The target is the protein GrpE from Candidatus Levybacteria.

Target sequence: MKKNDKKIEKQETELENQLKRALADYQNLEKRIAQEKSSWIKTSNKDLILRLLPGIDSLLLAEKHTHDAGVKISIDQMLTILKNEGVEKIDTIDRNFDPHLMEAVSTKPGEEGKVVEEVKAGYTLAGSALRPAQVIVGRKD

Starting minibinder: SAIGDVEDFLDFIHDVIEEAHALLDYVEDGMEDIDEDDRRIAVRSIRRLIRLLRRLRRIGRAILRRLRQ

This is the structural model for those sequences.
Amino acid sequence: MKKNDKKIEKQETELENQLKRALADYQNLEKRIAQEKSSWIKTSNKDLILRLLPGIDSLLLAEKHTHDAGVKISIDQMLTILKNEGVEKIDTIDRNFDPHLMEAVSTKPGEEGKVVEEVKAGYTLAGSALRPAQVIVGRKD
Amino acid sequence: SAIGDVEDFLDFIHDVIEEAHALLDYVEDGMEDIDEDDRRIAVRSIRRLIRLLRRLRRIGRAILRRLRQ
């Protein structure tokens, strides 16, 4: 084999190795993008539910102002539908304060460490806090 | 007002439904380089969410009609 032929063959082998490395890097990038897209979709669904919660807050406020039994029944149906999908309202009144599920915004005279008032409803999604409840906690004088 | 509060809910849920449909369209037709099993699972999940949101919207509309009587 002539000297120039060996040099050309070595250059071609180096280019083939560079191409193989570039293709491997591209394939690894594609796998990472696919995994990130799948994770993003799951987070996007949770975020859509989270964005609905202020609307539900408005609806709960409407119920308090009307005192209408038919409105209350309709809202309870809505909460049941959410519960069947894994979105549950956090129980607050007369429960012990739980910092994993609740945020204490102030205190009032009452039973020490018990929730005396719910200021804003909180929700879990599949057992994990989606939005904590905002509560007022009892404090002994 | 109570009517205004229900109208606010309907605005929120309308926007969320539109965003869910945009997500569905993107996953079904626009997203490339996703495993087809993962695509199928994601599409099913988003459609389930849209059905949930539509049921809640229907209830909200019923509340609004009741309050306007």

The structures here are computed, not measured, so every effect on binding is a prediction.

The first trial is L56V, which is predicted to disfavor complex formation relative to the starting design. The binder's Leu56, on helix 2, lies against the target's Met78, Ile81 and Leu82. The variant cannot be placed reliably, but a shorter, beta-branched valine probably fails to fill this hydrophobic patch.

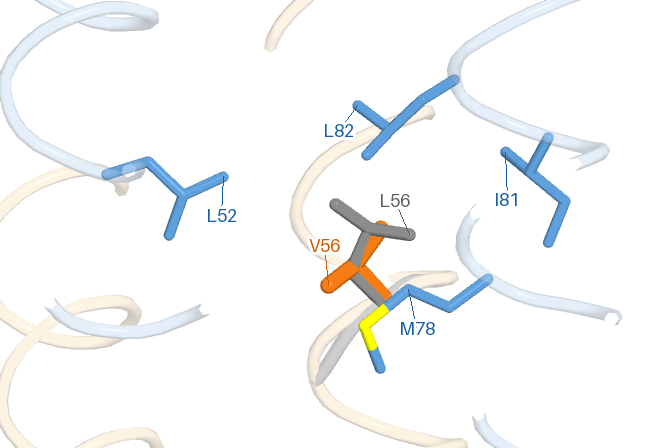
L56V laid onto the earlier pose near target Met78, Ile81 and Leu82, with the old side chain gray, the new one orange and target residues blue. Only one of the repeated predictions is pictured each time, with dashes for its possible hydrogen bonds; some don't hold up in repeat predictions, and the text doesn't count them.

For V16I/I59N, the predicted effect on binding is unfavorable. On binder helix 1, Val16 touches the target's Leu48, Arg51 and Leu52, while on helix 2 Ile59 meets Ser74, Gln77 and Met78. No dependable pose emerges. Burying a polar amide could be costly, though the two mutations cannot be separated.

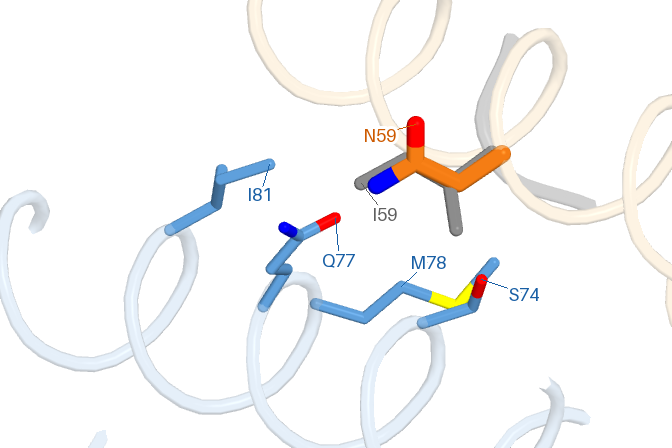
I59N near target Ser74, Gln77, Met78 and Ile81.

With M31F in place, predicted binding stays level. In the binder's loop, phenylalanine touches the same target residues as methionine: Lys37, Trp40 and Ile41. The ring apparently adds little, and the starting design remains the incumbent.

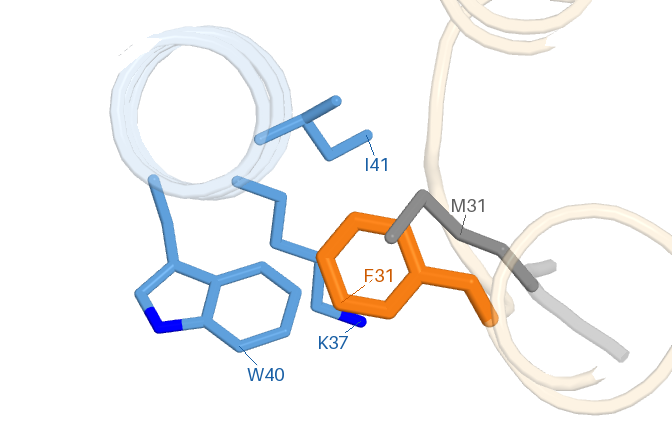
M31F beside target Lys37, Trp40 and Ile41.

When L49F/G60V is introduced, modelled binding declines. Both sit on binder helix 2, Leu49 against the target's Asn45, Leu48 and Ile49, and Gly60 just grazing Met78. Either enlargement might crowd the interface, but the variant's pose is too uncertain to say which.

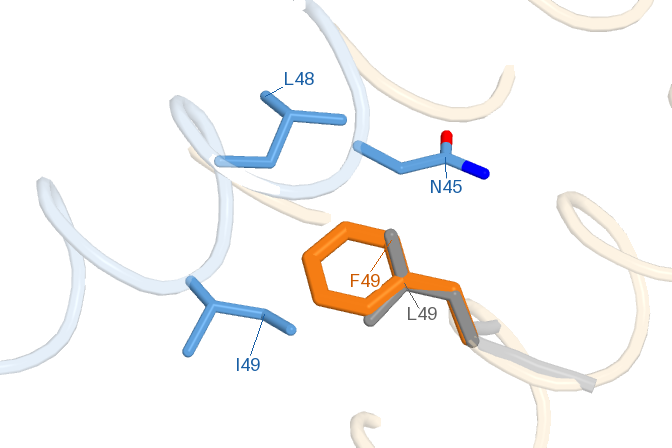
L49F laid onto the earlier pose near target Asn45, Leu48 and Ile49.

The E19Y variant has much higher predicted affinity and becomes the incumbent. Glu19, on binder helix 1, forms a salt bridge with the target's Arg51. Tyrosine gives that up but lies against both Arg51 and Leu48, while the binder's Ala20 reaches Leu48 and its Leu53 reaches Leu52. Better nonpolar packing may be responsible, as may removing a negative charge near the target's Asp47.

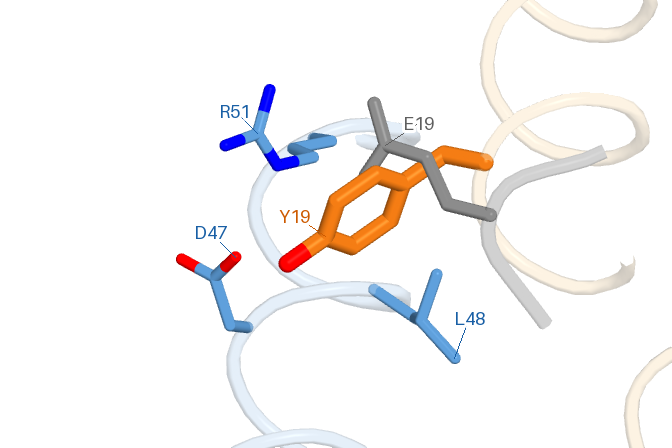
E19Y with target Asp47, Leu48 and Arg51.

Introduced into the incumbent, Y19N/L52N produces no net change in computed binding and is not kept. The binder's Asn19 hardly reaches Leu48 or Arg51. On helix 2, Asn52 keeps leucine's contacts with the target's Ile81 and Glu85 and adds a hydrogen bond to Glu85. That bond may offset the lost ring, or shedding Glu19 may matter more than gaining tyrosine.

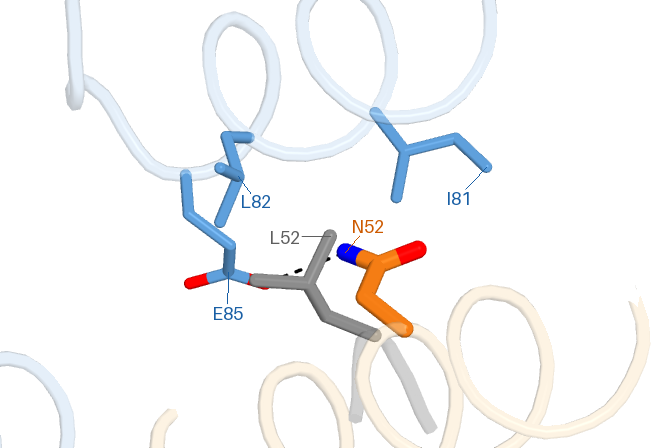
L52N beside target Ile81, Leu82 and Glu85.

Relative to the incumbent, A2G/D5S seems to disfavor the modelled complex. Early in binder helix 1, Ala2 and Asp5 both touch the target's Ala62. Ser5 still does, but Gly2 only brushes Ala62, His65 and Thr66. Losing a methyl group and loosening the helix could explain this, although neither mutation is tested alone.

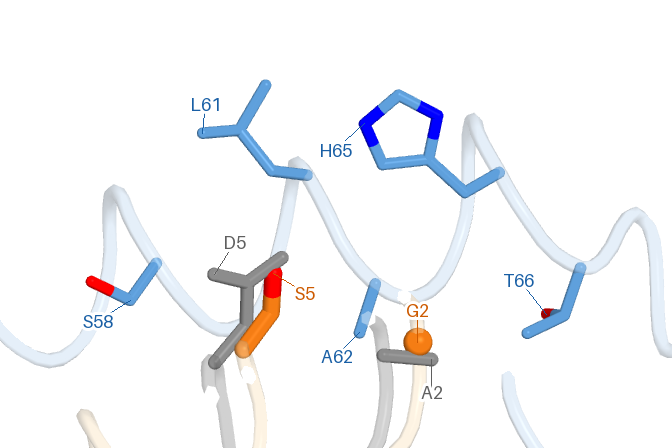
A2G/D5S near target Ser58, Leu61, Ala62, His65 and Thr66.

The prediction for I59F is unfavorable. Compared with the binder's isoleucine, the ring keeps the target's Gln77 and Met78 but trades Ser74 for Ile81. Across on helix 1, Val6 loses the target's Leu59 and Val16 loses Leu48. Other contacts form, but the extra bulk appears to shift the binder's seating.

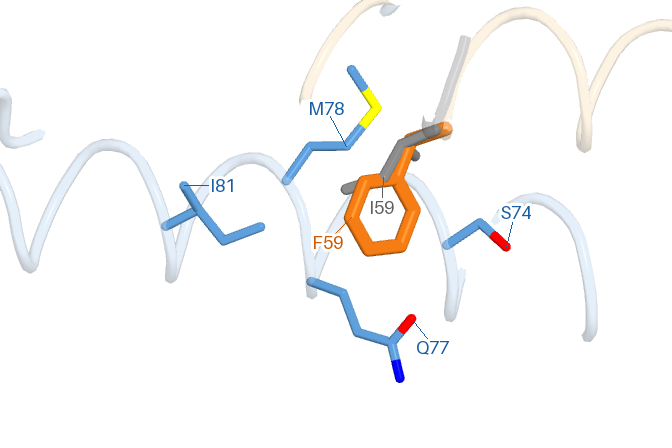
I59F among target Ser74, Gln77, Met78 and Ile81.

With L53G/I59V in place, predicted binding is about level, so the E19Y design stays. On binder helix 2, Gly53 gives up the target's Leu52 and Val59 retains only Ser74. The binder's Leu56 picks up Leu52, and its Arg48 hydrogen-bonds to the Glu85 backbone, perhaps compensating. Position 59 seems to tolerate a smaller aliphatic residue, at least in this pairing.

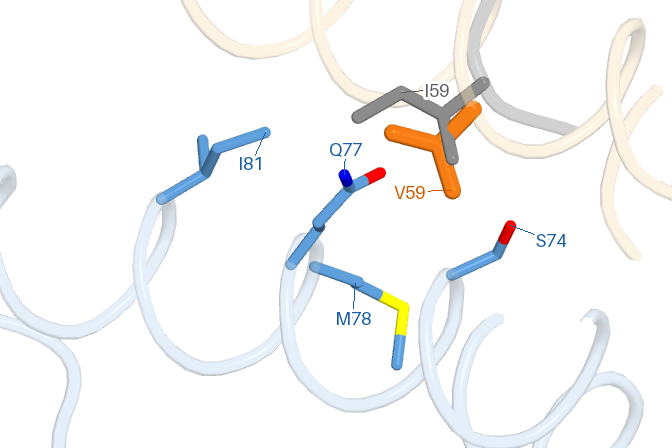
I59V near target Ser74, Gln77, Met78 and Ile81.

When R55W/R66F is introduced, predicted binding declines sharply, and the model cannot settle on a pose. On the incumbent's helix 2, Arg55 rests against the target's Ile81, while Arg66 touches Gly70 and forms a salt bridge with Asp68 in a target loop. Phenylalanine cannot make that bridge, but the bulky tryptophan may also contribute.

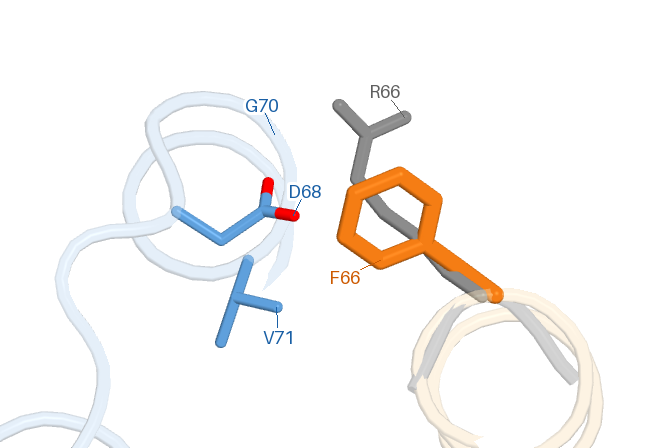
R66F laid onto the earlier pose near target Asp68, Gly70 and Val71.

The D5T/F9M variant has much lower predicted affinity and no trustworthy pose. Binder Asp5 touches only Ala62, whereas Phe9, a turn along helix 1, nestles among the target's Gly55, Ile56, Leu59 and Met78. Glycine leaves room for a flat ring, which flexible methionine may replace poorly, though threonine could share the blame.

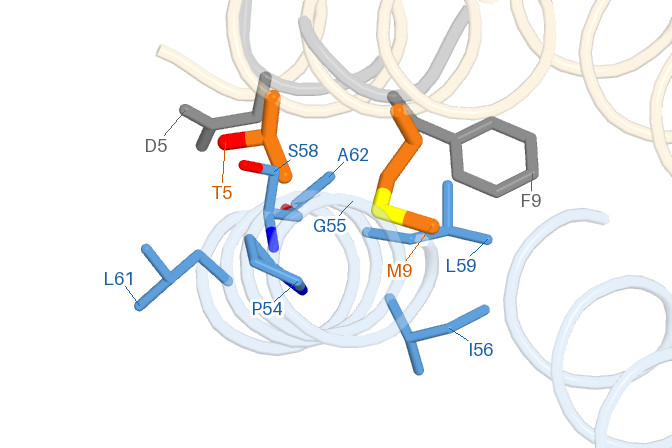
D5T/F9M laid onto the earlier pose near target Gly55, Ile56, Leu59 and Ala62.

Introduced into the incumbent, Y26H/M31D produces a large loss in computed binding. The binder's Tyr26, late in helix 1, and Met31, in the loop, both lie against the target's Trp40. Neither replacement keeps a stable contact, and the binder's Leu23 loses Trp40 too. More polar side chains seem ill suited to covering this indole.

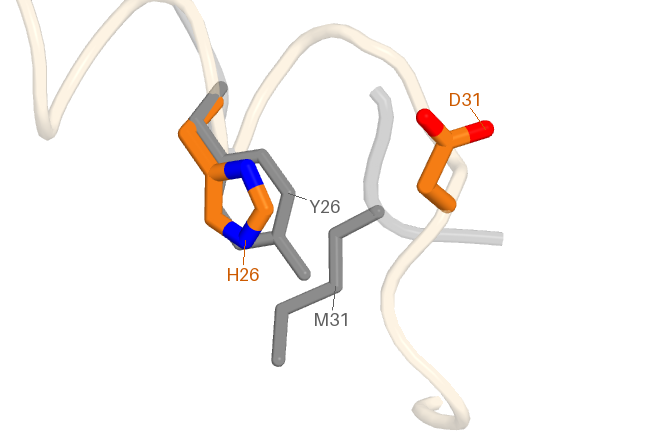
Y26H/M31D, with the old binder laid onto the new pose and no target residue close enough to draw.

Relative to the incumbent, A2W is predicted to strongly disfavor complex formation. The binder's Ala2 sits directly against the target's Ala62, and the variant has no reliable placement. Tryptophan is probably too large for so close an approach between helices.

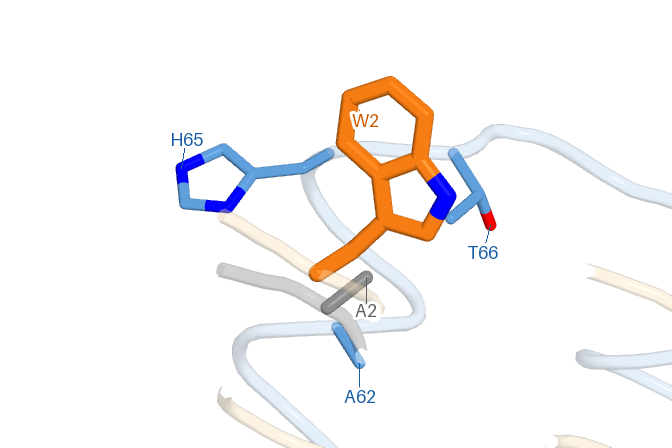
A2W near target Ala62, His65 and Thr66.

For L53F/R68E, the computed verdict is favorable, and this becomes the incumbent. On binder helix 2, Phe53 keeps leucine's contact with the target's Leu52 and extends to Leu48. Binder position 68 makes no lasting contact as arginine or glutamate. Broader hydrophobic coverage is the visible explanation, but an effect of the charge reversal cannot be excluded.

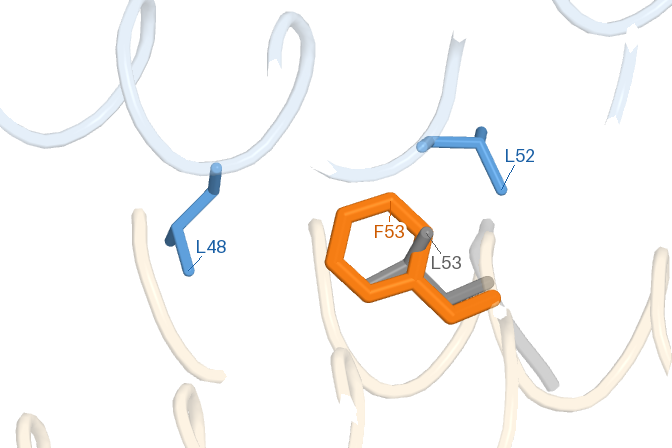
L53F against target Leu48 and Leu52.

With R48F/F53Y in place, predicted binding falls steeply. On binder helix 2, Phe48 still touches the target's Glu85 but cannot form arginine's salt bridge. Tyr53 stays on Leu48 and Leu52 and hydrogen-bonds to the backbone of Leu48 and Ile49, while the binder's Ser45 loses its bond to Asn45. The missing ion pair, a hydroxyl buried among leucines, or both could account for the drop.

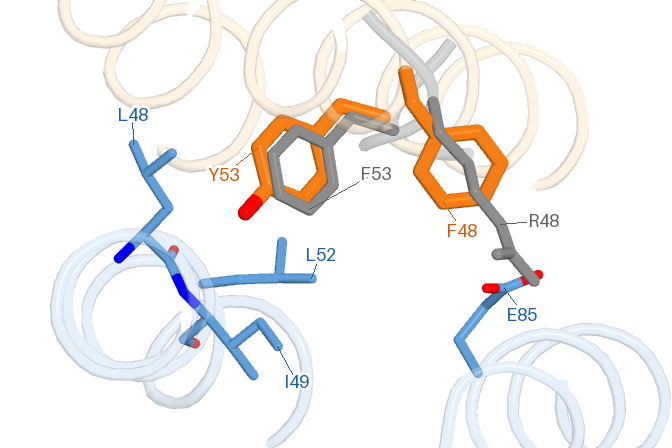
R48F/F53Y with target Leu48, Ile49, Leu52 and Glu85.

When D5Y is introduced, modelled binding improves, and the mutation is carried forward. Where the binder's Asp5 touches only Ala62, tyrosine spans the target's Leu61, Ala62 and His65, plausibly covering surface that suits a ring better than a short acid. Farther along, the binder's Val27 regains Ile41, and its Met31 and Glu32 regain Lys37.

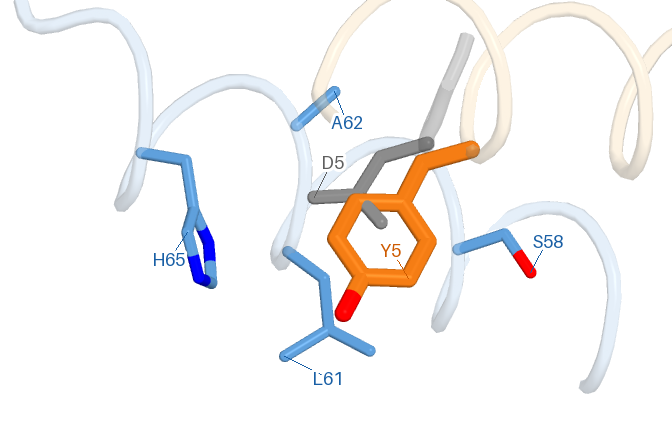
D5Y beside target Ser58, Leu61, Ala62 and His65.

The L56Y variant has lower predicted affinity than the incumbent. Tyrosine keeps the target's Met78 and Ile81, adds Leu52 and Ile56, and hydrogen-bonds to the Met78 backbone, but loses Leu82. Meanwhile the binder's Ile13 loses Leu52 and its Ala20 loses Leu48. Since valine also fares worse here, the site appears matched to leucine's size and shape.

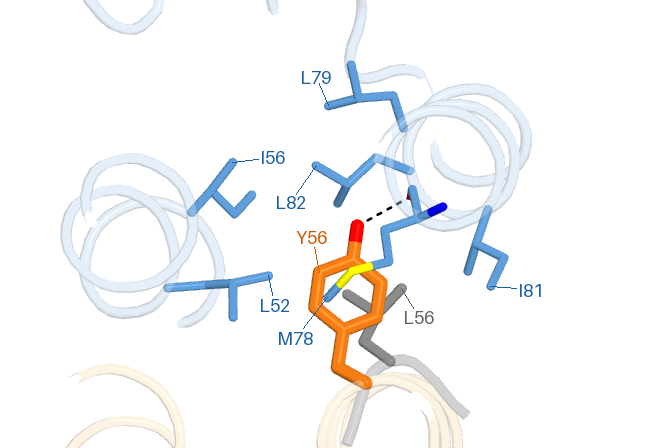
L56Y among target Leu52, Ile56, Met78, Ile81 and Leu82.

The best design overall carries D5Y/E19Y/L53F/R68E. It is predicted to bind far better than the start, with a confidently modelled interface.

Final minibinder: SAIGYVEDFLDFIHDVIEYAHALLDYVEDGMEDIDEDDRRIAVRSIRRLIRLFRRLRRIGRAILRRLEQ

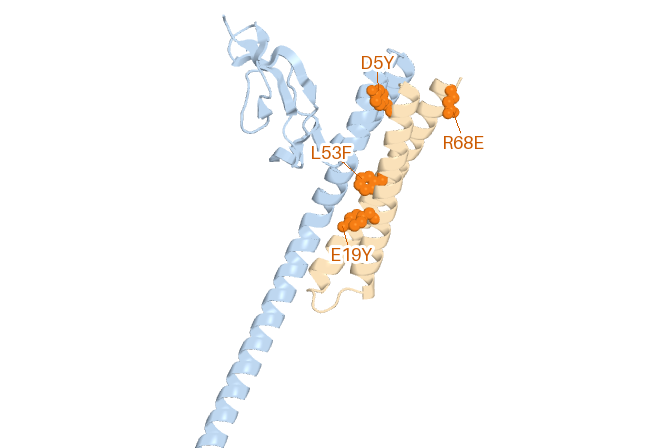
The final complex, target pale blue and binder pale orange, with side chains that differ from the start as orange spheres.

The predictions favor a binder that covers this target's hydrophobic helical surface with closely fitted side chains. At the center, they favor leucine at binder position 56 against Met78, Ile81 and Leu82, and isoleucine, or possibly valine, at 59. Position 2 is best kept small, as alanine. Tyrosine suits position 5, over Leu61 and His65, and position 19, over Leu48 and Arg51, although the ring at 19 may not be essential.

Evidence from paired mutations is less direct. It supports phenylalanine at binder positions 9 and 53, leucine at 49, and nonpolar surface at 26 and 31, facing the target's Lys37 to Ile41 stretch. It also supports keeping the binder's Arg48 and Arg66 opposite Glu85 and Asp68. The models argue against large rings at 2, 56 and 59, shortening Leu56, and restoring Glu19 for its salt bridge. An added hydrogen bond does not by itself promise better predicted binding, especially where the surrounding packing suffers.